Target, subtilisin-chymotrypsin inhibitor-2A: MESGGATAGVGAEKNSWPEVVGLSSEEAKKKIIEHKPDASVHVVPADSFVTMDYNTGRVRVFVDSNDKVTKAPRIG
Starting binder, a nanobody: EVQLVESGGGLVQPGGSLRLSCAASGSIFSIYQQAWYRQAPGKGRELVAGILSSGRTKYADSVKGRFTISRDNAKNTLYLQMNSLRPEDTAVYYCAFGLISRVTGGLAYYWGQGTLVTVSS

Co-folded model of the target and the binder:
Amino acid sequence: MESGGATAGVGAEKNSWPEVVGLSSEEAKKKIIEHKPDASVHVVPADSFVTMDYNTGRVRVFVDSNDKVTKAPRIG
Amino acid sequence: EVQLVESGGGLVQPGGSLRLSCAASGSIFSIYQQAWYRQAPGKGRELVAGILSSGRTKYADSVKGRFTISRDNAKNTLYLQMNSLRPEDTAVYYCAFGLISRVTGGLAYYWGQGTLVTVSS
């Protein structure tokens, strides 16, 4: 399981959401769930420790102190 | 791409010390988080110590006051100083780096092969 290699066989599945950078965590969660309804969305404050595992059901959403998304969320 | 190699493990008596090193090679971009994990026989892997790009650290309760995580970013090397070792510290110790992916902007995780630490009389 390499670097986030979801990868699609026949059709590419969306595995990251760069379009939500700068949005609020709630707006980001809505867009993520729209594409991946079974996602476990974890909102993570910037400068916070995370587990260093790969979880295909999880999408972490990193936010700054203003609840604005700072990095493109991705599956993992 | 990115490869992590641990060293410094070995056999040590209770109360002893060891220093683990983790040398990273390859294209090291934006480091978000670096950590040491350990896995004892028959058990799950657990966090021992972590350090964020900001320099902020955290430790498992079982190692606080005895272990110190540090790094040399110029050498892309992560360290774990282990003092006052106990038999329950026996485990394979793994280093891990979380880097910001150039492709997606998200985190990518890299793991070393592990180095065995045995604390026994």

The target is a small cereal protein that inhibits serine proteases. The binder is a nanobody, a single antibody domain that recognizes its partner mainly through three loops, CDR1, CDR2 and CDR3. Residues are numbered sequentially along each chain as shown. All structures here, and the direction of every change in binding, are computed predictions that no measurement has confirmed.

The site centers on a target loop running from Asp47 to Asp53, flanked by Arg60 and Phe62 on a strand and by Lys71 in another loop. It mixes exposed hydrophobic groups (Phe49, Met52, Phe62) with charged ones. In the starting model, the binder's Tyr32 and Gln33 in CDR1 each hydrogen-bond to the target's backbone, at Ser48 and Val50. In CDR2, Leu52 lies against Asp47, Ser48 and Phe49, Ser54 and Arg56 hold Asp47, and Lys58 rests on Phe49. In CDR3, Ala96 and Tyr109 meet Met52, Tyr109 also hydrogen-bonds to Arg60, Ile100 covers Lys71, and Leu107 sits on Phe62. Each candidate below changes the best design so far, which at first is this starting binder.

The first candidate carries Ala108 to Ser, in CDR3. Relative to the best design so far, this mutation is predicted to make the interaction with the target stronger. Ala108 has no steady contact with the target, whereas Ser108 hydrogen-bonds to the target's Arg74. A likely reason is that a small hydroxyl gives this polar, charged residue a partner that a methyl group cannot. The serine is kept, and this becomes the best design so far.

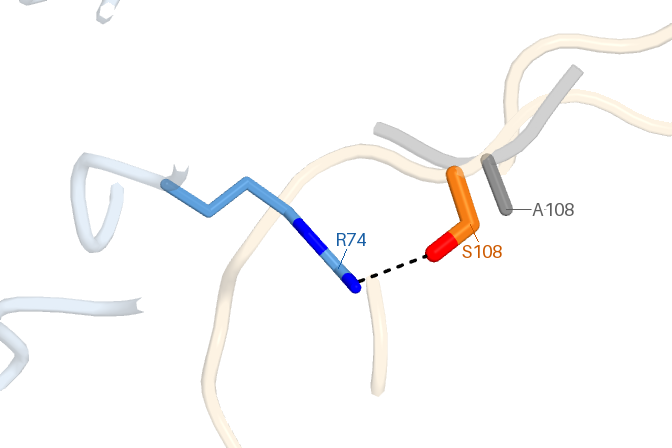
Ala108 to Ser beside the target's Arg74, with the old side chain in gray, the new one in orange and the target in blue. Each close-up shows one of several predicted models, with close polar atoms joined by dashes; some don't hold up in repeat predictions, and the text doesn't count them.

Next comes Ala96 to Ile, also in CDR3. Predicted affinity for the target: worsened. Ala96 lies against the target's Met52, and so does Ile96, so the listed contacts do not account for the loss. The bulkier side chain may simply fit less well in the space alanine occupies. Alanine stays.

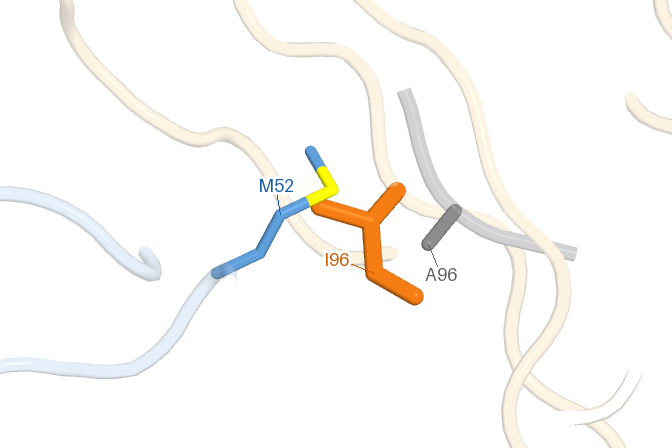
Ala96 to Ile beside the target's Met52.

The same position is tested with a smaller branched residue, Ala96 to Val. In this variant, recognition of the target is predicted to be poorer than in the best design so far. Val96 still touches Met52, and the binder's framework residue Tyr37 even gains packing and a hydrogen bond to the backbone there. The added contacts bring no predicted benefit; as with isoleucine, extra bulk at 96 is a plausible cause. The best design is unchanged.

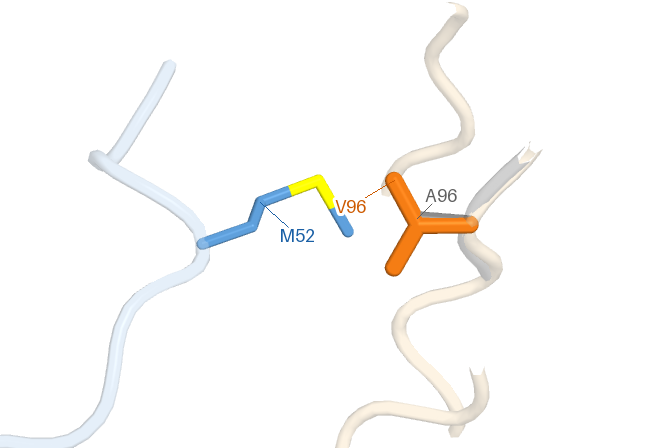
Ala96 to Val beside the target's Met52, with the old binder laid onto the new pose.

In CDR2, the mutation is Ile51 to Leu. Relative to the best design so far, it is predicted to make the interaction with the target much weaker. Ile51 only grazes the target's Phe49, and with Leu51 the model no longer places the binder with confidence. The two side chains are equally large and equally greasy, differing only in where they branch, so shape may matter here, but the slight original contact does not explain so large a loss. Isoleucine stays.

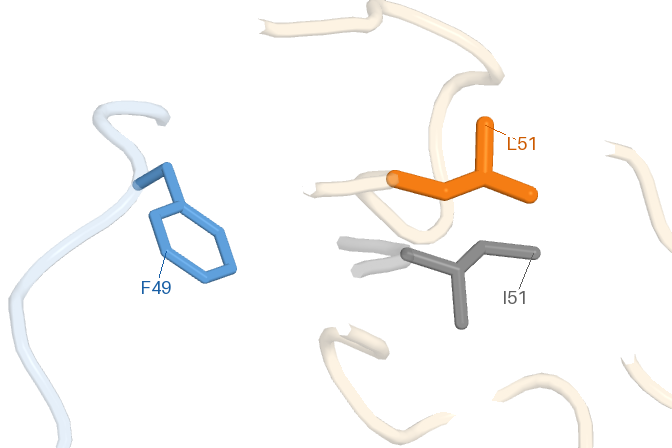
Ile51 to Leu beside the target's Phe49.

Back in CDR3, a candidate carries Gly106 to Lys. Predicted affinity for the target: improved. Gly106 makes only slight contact with the target's Ala72 and Arg74, while Lys106 packs against Arg74. Since both side chains are positive, charge attraction cannot be the reason; the length of the lysine chain, which offers surface that glycine lacks, may be. Elsewhere Tyr32 and Gln33 gain contact with Val50. In exchange, Tyr32 leaves Lys71, Gly105 loses a backbone hydrogen bond with Ala72, and Ser108 loses its hydrogen bond to Arg74. Lys106 joins Ser108 in the new best design.

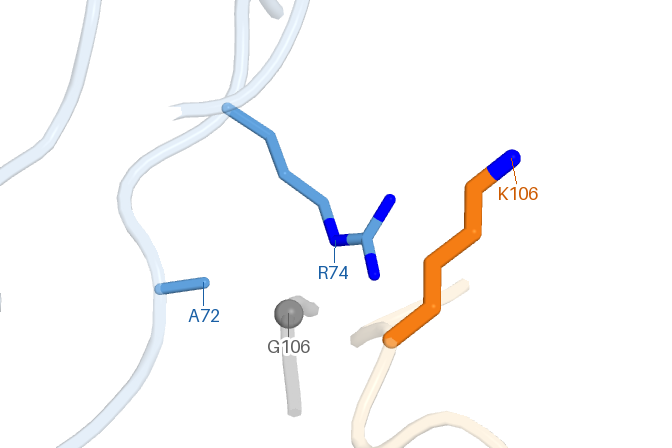
Gly106 to Lys beside the target's Ala72 and Arg74.

Two CDR3 mutations arrive together: Gly98 to Ala and Ile100 to Glu. In this double variant, recognition of the target is predicted to be improved over the best design so far. Residue 98 only brushes Met52 before and after. Ile100 covers the target's Lys71; Glu100 does too, and adds a salt bridge, a natural match of opposite charges. Some contacts disappear: Gln33 leaves Val50 and Met52, and Arg56 loses its salt bridge with Asp47, though it still hydrogen-bonds to the backbone there. The new salt bridge is an attractive explanation, but the two mutations are never separated, so neither can claim the gain. Both are kept in the new best design.

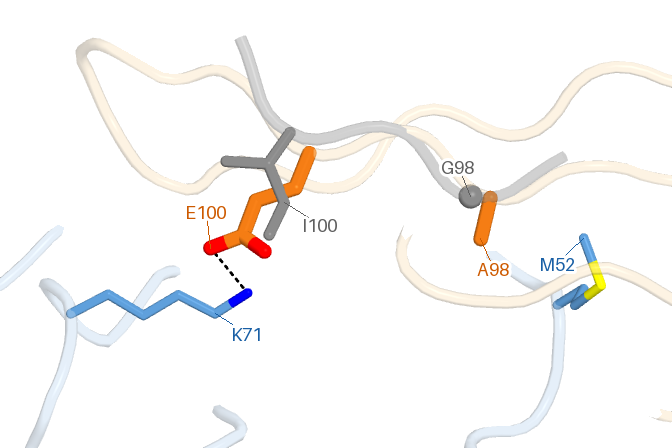
Gly98 to Ala and Ile100 to Glu beside the target's Met52 and Lys71.

In CDR2, a candidate replaces Leu52 with Gly. Relative to the best design so far, Leu52 to Gly is predicted to make the interaction with the target weaker. Leu52 packs against Asp47, Ser48 and Phe49; Gly52 keeps only a faint touch on Phe49. The binder's Arg56 also lets go of Asp47, losing both its packing and its hydrogen bond to the backbone. Removing a hydrophobic side chain from this contact probably costs binding directly. Leucine stays.

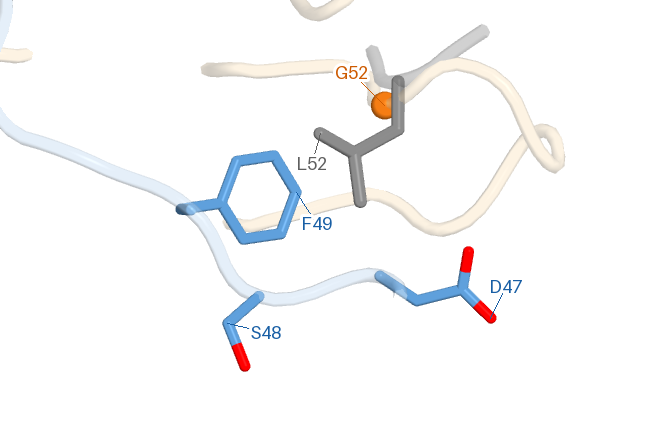
Leu52 to Gly beside the target's Asp47, Ser48 and Phe49.

Gly105 to Asn adds a polar side chain in CDR3. Predicted affinity for the target: maintained. Gly105 barely reaches the target's Lys71, and Asn105 packs against it. The extra contact yields no predicted gain, perhaps because an uncharged side chain offers lysine little. The best design so far keeps glycine.

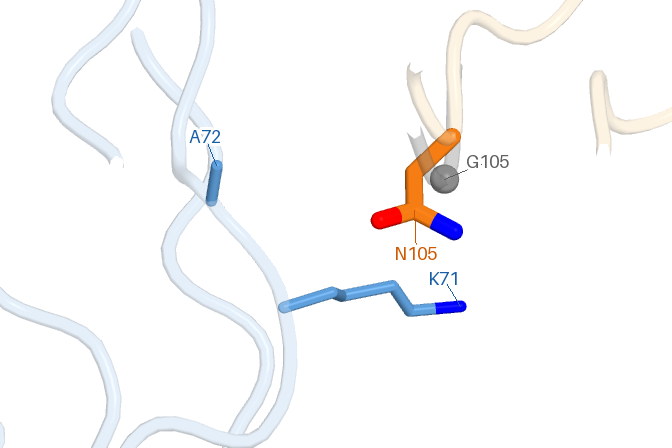
Gly105 to Asn beside the target's Lys71 and Ala72.

In CDR1, the mutation is Tyr32 to Met. In this variant, recognition of the target is predicted to be poorer than in the best design so far. Tyr32 packs on Val50 and Phe62 and hydrogen-bonds to the backbone of Ser48. Met32 keeps the packing but cannot make the hydrogen bond. Nearby, Arg56 regains a salt bridge with Asp47 while losing its packing there. Methionine lacks both the aromatic ring and the hydroxyl of tyrosine, which may explain the drop. Tyrosine stays.

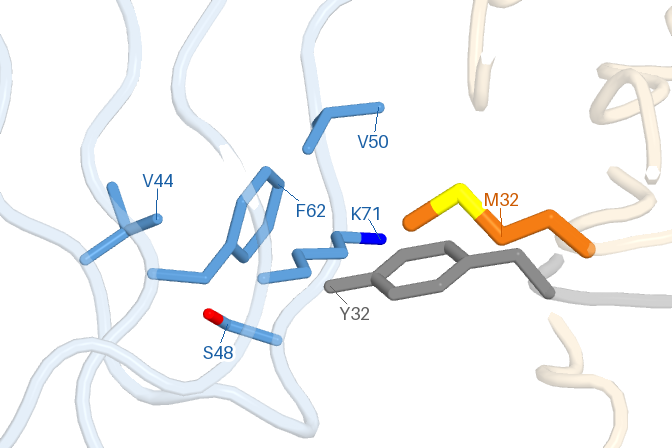
Tyr32 to Met beside the target's Val44, Ser48, Val50, Phe62 and Lys71.

Another pair follows: Gln34 to Met in CDR1 and Gly105 to Asn in CDR3. Relative to the best design so far, the pair is predicted to make the interaction with the target much weaker. Asn105 again packs on Lys71, and on its own it left predicted binding level, so suspicion falls on Met34 or on the combination. Yet residue 34 has no steady contact with the target in either form. Gln33 gains contact with Met52 and Arg56 loses packing on Asp47, which hardly explains a large loss. Neither mutation is kept.

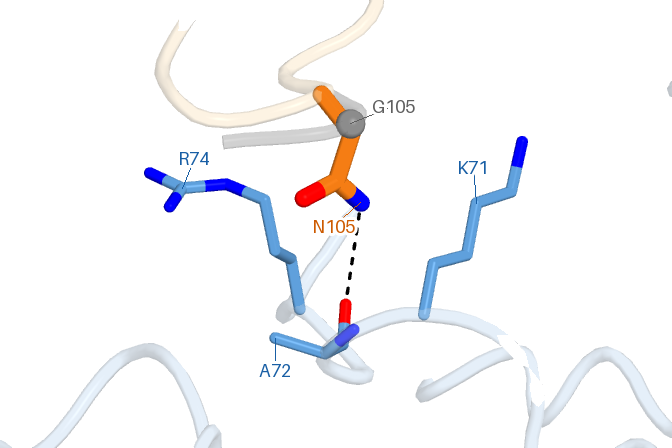
Gly105 to Asn, from the pair with Gln34 to Met, beside the target's Lys71, Ala72 and Arg74.

Lys58 to Glu reverses a charge in CDR2. Predicted affinity for the target: maintained. Lys58 packs on the target's Phe49, and Glu58 does the same, with Arg56 now touching Phe49 as well. The partner is an uncharged aromatic ring, which may be why the sign of the charge matters little. The best design so far keeps lysine.

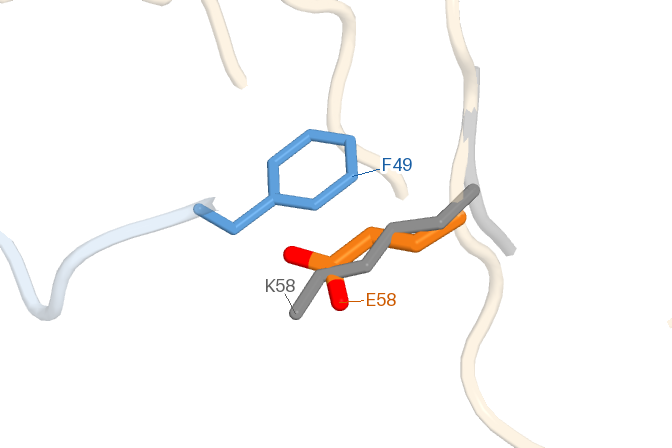
Lys58 to Glu beside the target's Phe49.

The following candidate combines Ala35 to Pro in CDR1 with Leu107 to Gly in CDR3. In this double variant, recognition of the target is predicted to be far poorer than in the best design so far. Ala35 skims Met52, and Leu107 lightly touches Val50, Arg60, Phe62 and Lys71. With both changed, the model finds no binding arrangement it trusts, so there are no new contacts to compare. This candidate alone cannot say which mutation is responsible. Both are dropped.

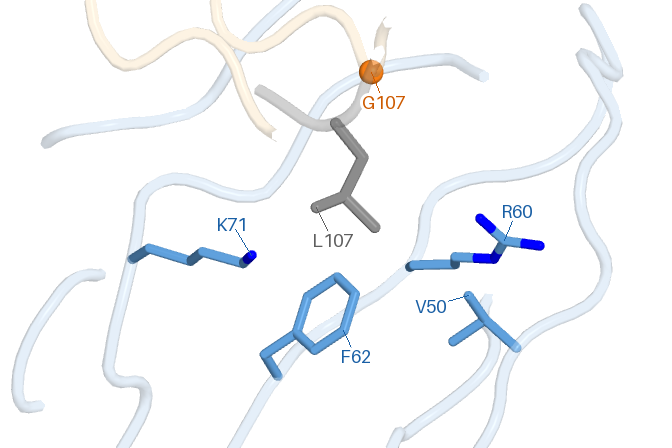
Leu107 to Gly, from the pair with Ala35 to Pro, beside the target's Val50, Arg60, Phe62 and Lys71, with the variant laid onto the earlier design's pose.

Leu107 to Gly is then tried by itself. Relative to the best design so far, it is predicted to make the interaction with the target much weaker. Again the model offers no reliable placement. Losing Leu107 is therefore enough to bring a large predicted loss, while any effect of Pro35 remains unknown. Leucine's contacts are light but spread over four target residues, and glycine has no side chain to replace them. Leu107 stays.

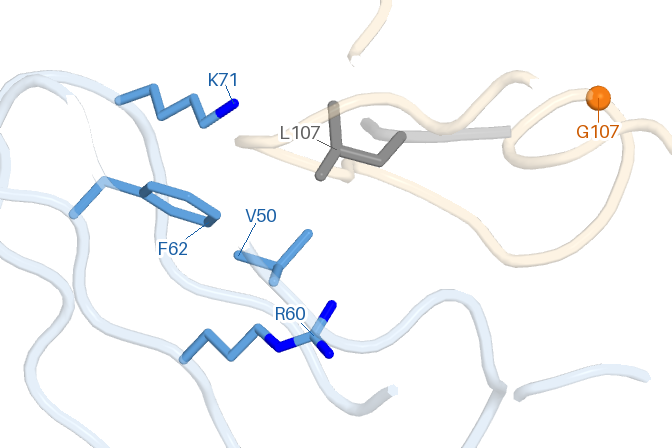
Leu107 to Gly alone, beside the target's Val50, Arg60, Phe62 and Lys71, with the variant laid onto the earlier design's pose.

A further pair joins Tyr32 to Leu in CDR1 with Lys106 to Ser in CDR3. Predicted affinity for the target: much worsened. Leu32 loses tyrosine's contacts with Ser48, Val50 and Phe62 and only skims Lys71. Ser106 trades lysine's packing on Arg74 for a hydrogen bond to it. Around them, Gln33 gains Val50, and Arg56 gains Phe49 and a salt bridge with Asp47, but both Ser54 and Arg56 lose hydrogen bonds at Asp47. The lost tyrosine contacts are a plausible cause, though the pair does not isolate them. The best design is unchanged.

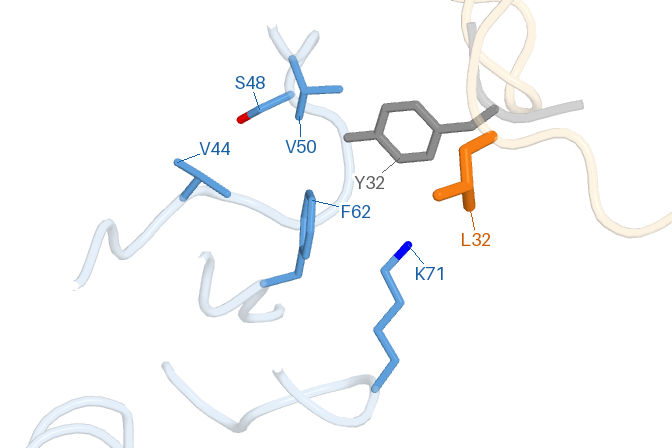
Tyr32 to Leu, from the pair with Lys106 to Ser, beside the target's Val44, Ser48, Val50, Phe62 and Lys71.

In CDR3, Tyr109 to Trp swaps one aromatic residue for a larger one. In this variant, recognition of the target is predicted to be poorer than in the best design so far. Tyr109 packs on Met52 and Asp53 and hydrogen-bonds to Arg60. Trp109 packs on Val50, Thr51 and Met52 but loses both Asp53 and the hydrogen bond. Greater aromatic surface apparently does not make up for the missing polar link. Tyrosine stays.

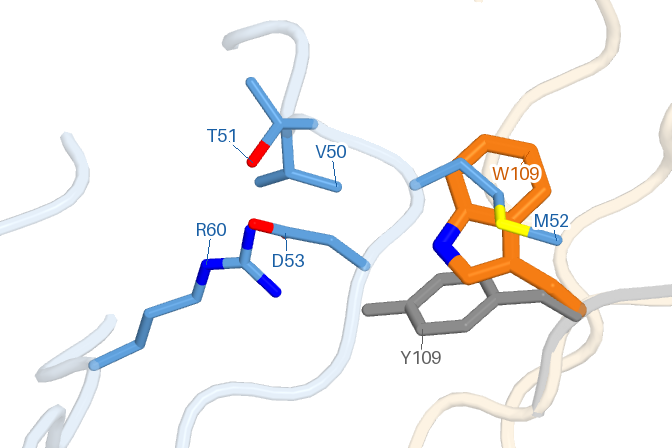
Tyr109 to Trp beside the target's Val50, Thr51, Met52, Asp53 and Arg60.

Tyr32 to Ile returns to CDR1. Relative to the best design so far, this mutation is predicted to make the interaction with the target much weaker. Ile32 has no steady contact with the target, so the hydrogen bond to Ser48 and the packing on Val50 and Phe62 all vanish. Arg56 also loses packing on Asp47, and Glu100 loses packing on Lys71. A short aliphatic side chain seems unable to replace the tyrosine. Tyr32 stays.

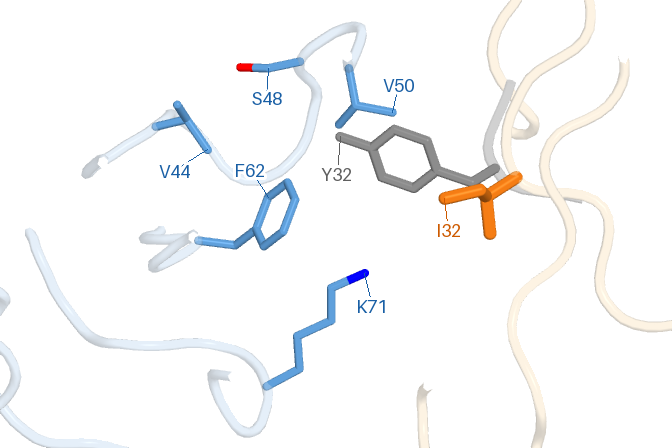
Tyr32 to Ile beside the target's Val44, Ser48, Val50, Phe62 and Lys71.

With Tyr32 to Lys, position 32 receives a long, charged side chain. Predicted affinity for the target: worsened. Lys32 keeps every contact listed for tyrosine: the hydrogen bond to the backbone of Ser48 and the packing on Val50 and Phe62. The binder's Trp111 gains Met52, while Ala96 leaves it and Arg56 loses packing on Asp47. Because the direct contacts survive, the missing aromatic ring is a reasonable suspect. The best design so far keeps tyrosine.

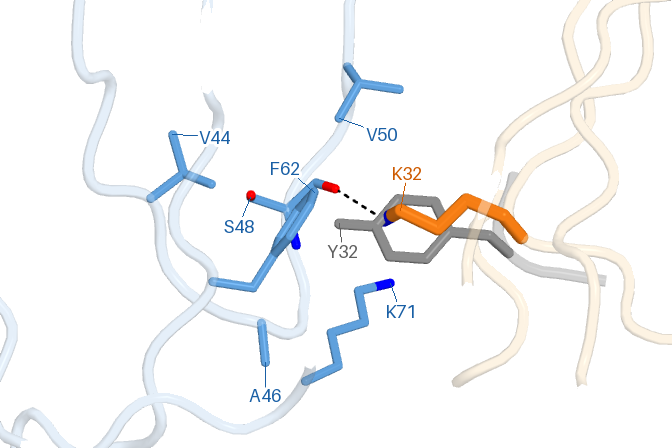
Tyr32 to Lys beside the target's Val44, Ala46, Ser48, Val50, Phe62 and Lys71.

Beside it in CDR1, the mutation is Gln33 to Leu. In this variant, recognition of the target is predicted to be equal to that of the best design so far. Gln33 packs on Phe49 and hydrogen-bonds to the backbone of Val50. Leu33 gives up the hydrogen bond but packs on Phe49, Val50 and Met52, and Arg56 gains a salt bridge with Asp47. Added hydrophobic contact may offset the lost polar one. Glutamine stays.

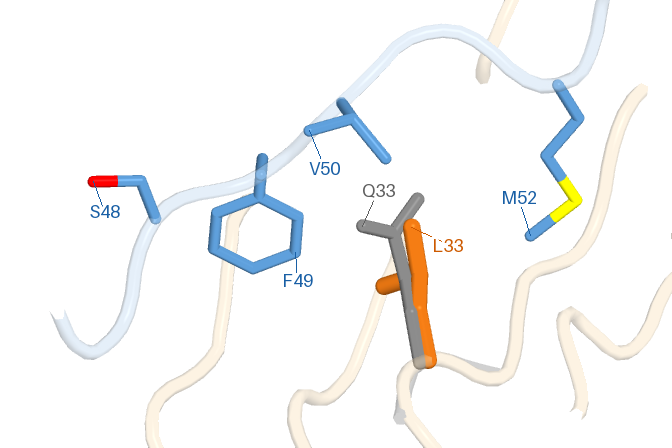
Gln33 to Leu beside the target's Ser48, Phe49, Val50 and Met52.

The best design overall is the one carrying Ala108 to Ser, Gly106 to Lys, Gly98 to Ala and Ile100 to Glu, all in CDR3. It is predicted to bind far better than the starting binder, in a confidently modelled pose.

Final binder: EVQLVESGGGLVQPGGSLRLSCAASGSIFSIYQQAWYRQAPGKGRELVAGILSSGRTKYADSVKGRFTISRDNAKNTLYLQMNSLRPEDTAVYYCAFALESRVTGKLSYYWGQGTLVTVSS

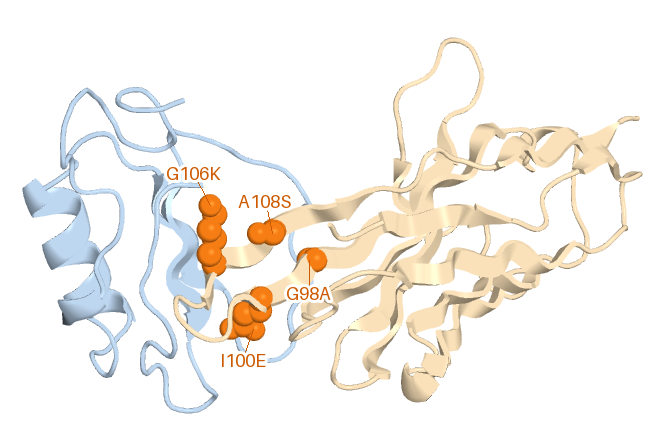
The whole final complex, with the target in pale blue, the binder in pale orange and the side chains that differ from the start as orange spheres.

Taken together, the predictions favor a binder that grips the 47 to 53 loop with CDR1 and CDR2 and reaches the charged residues beside it with CDR3. Position 32 wants tyrosine: methionine and lysine are predicted to be weaker even where they keep its packing, isoleucine is much weaker, and leucine fares badly in a pair. Position 109 also favors tyrosine, which joins aromatic contact at Met52 to a hydrogen bond with Arg60. Leucine is favored over glycine at 52 and, more sharply, at 107. Position 96 favors small alanine over larger aliphatic residues, and 51 favors isoleucine over leucine.

Opposite Lys71, an acidic residue at 100 makes chemical sense, though its benefit was seen only together with Ala98. Near Arg74, lysine at 106 and serine at 108 each coincide with a predicted gain. Their contacts call for caution, since Lys106 faces a like charge and Ser108 no longer holds its hydrogen bond in the final model.

Some positions look tolerant: 33 accepts glutamine or leucine, 58 lysine or glutamate, and 105 glycine or asparagine. What the predictions advise against is trimming the hydrophobic contacts to glycine, adding bulk at 96, or giving up the tyrosines at 32 and 109. Methionine at 34 also deserves suspicion, though it was tested only alongside Asn105, while proline at 35 remains unjudged.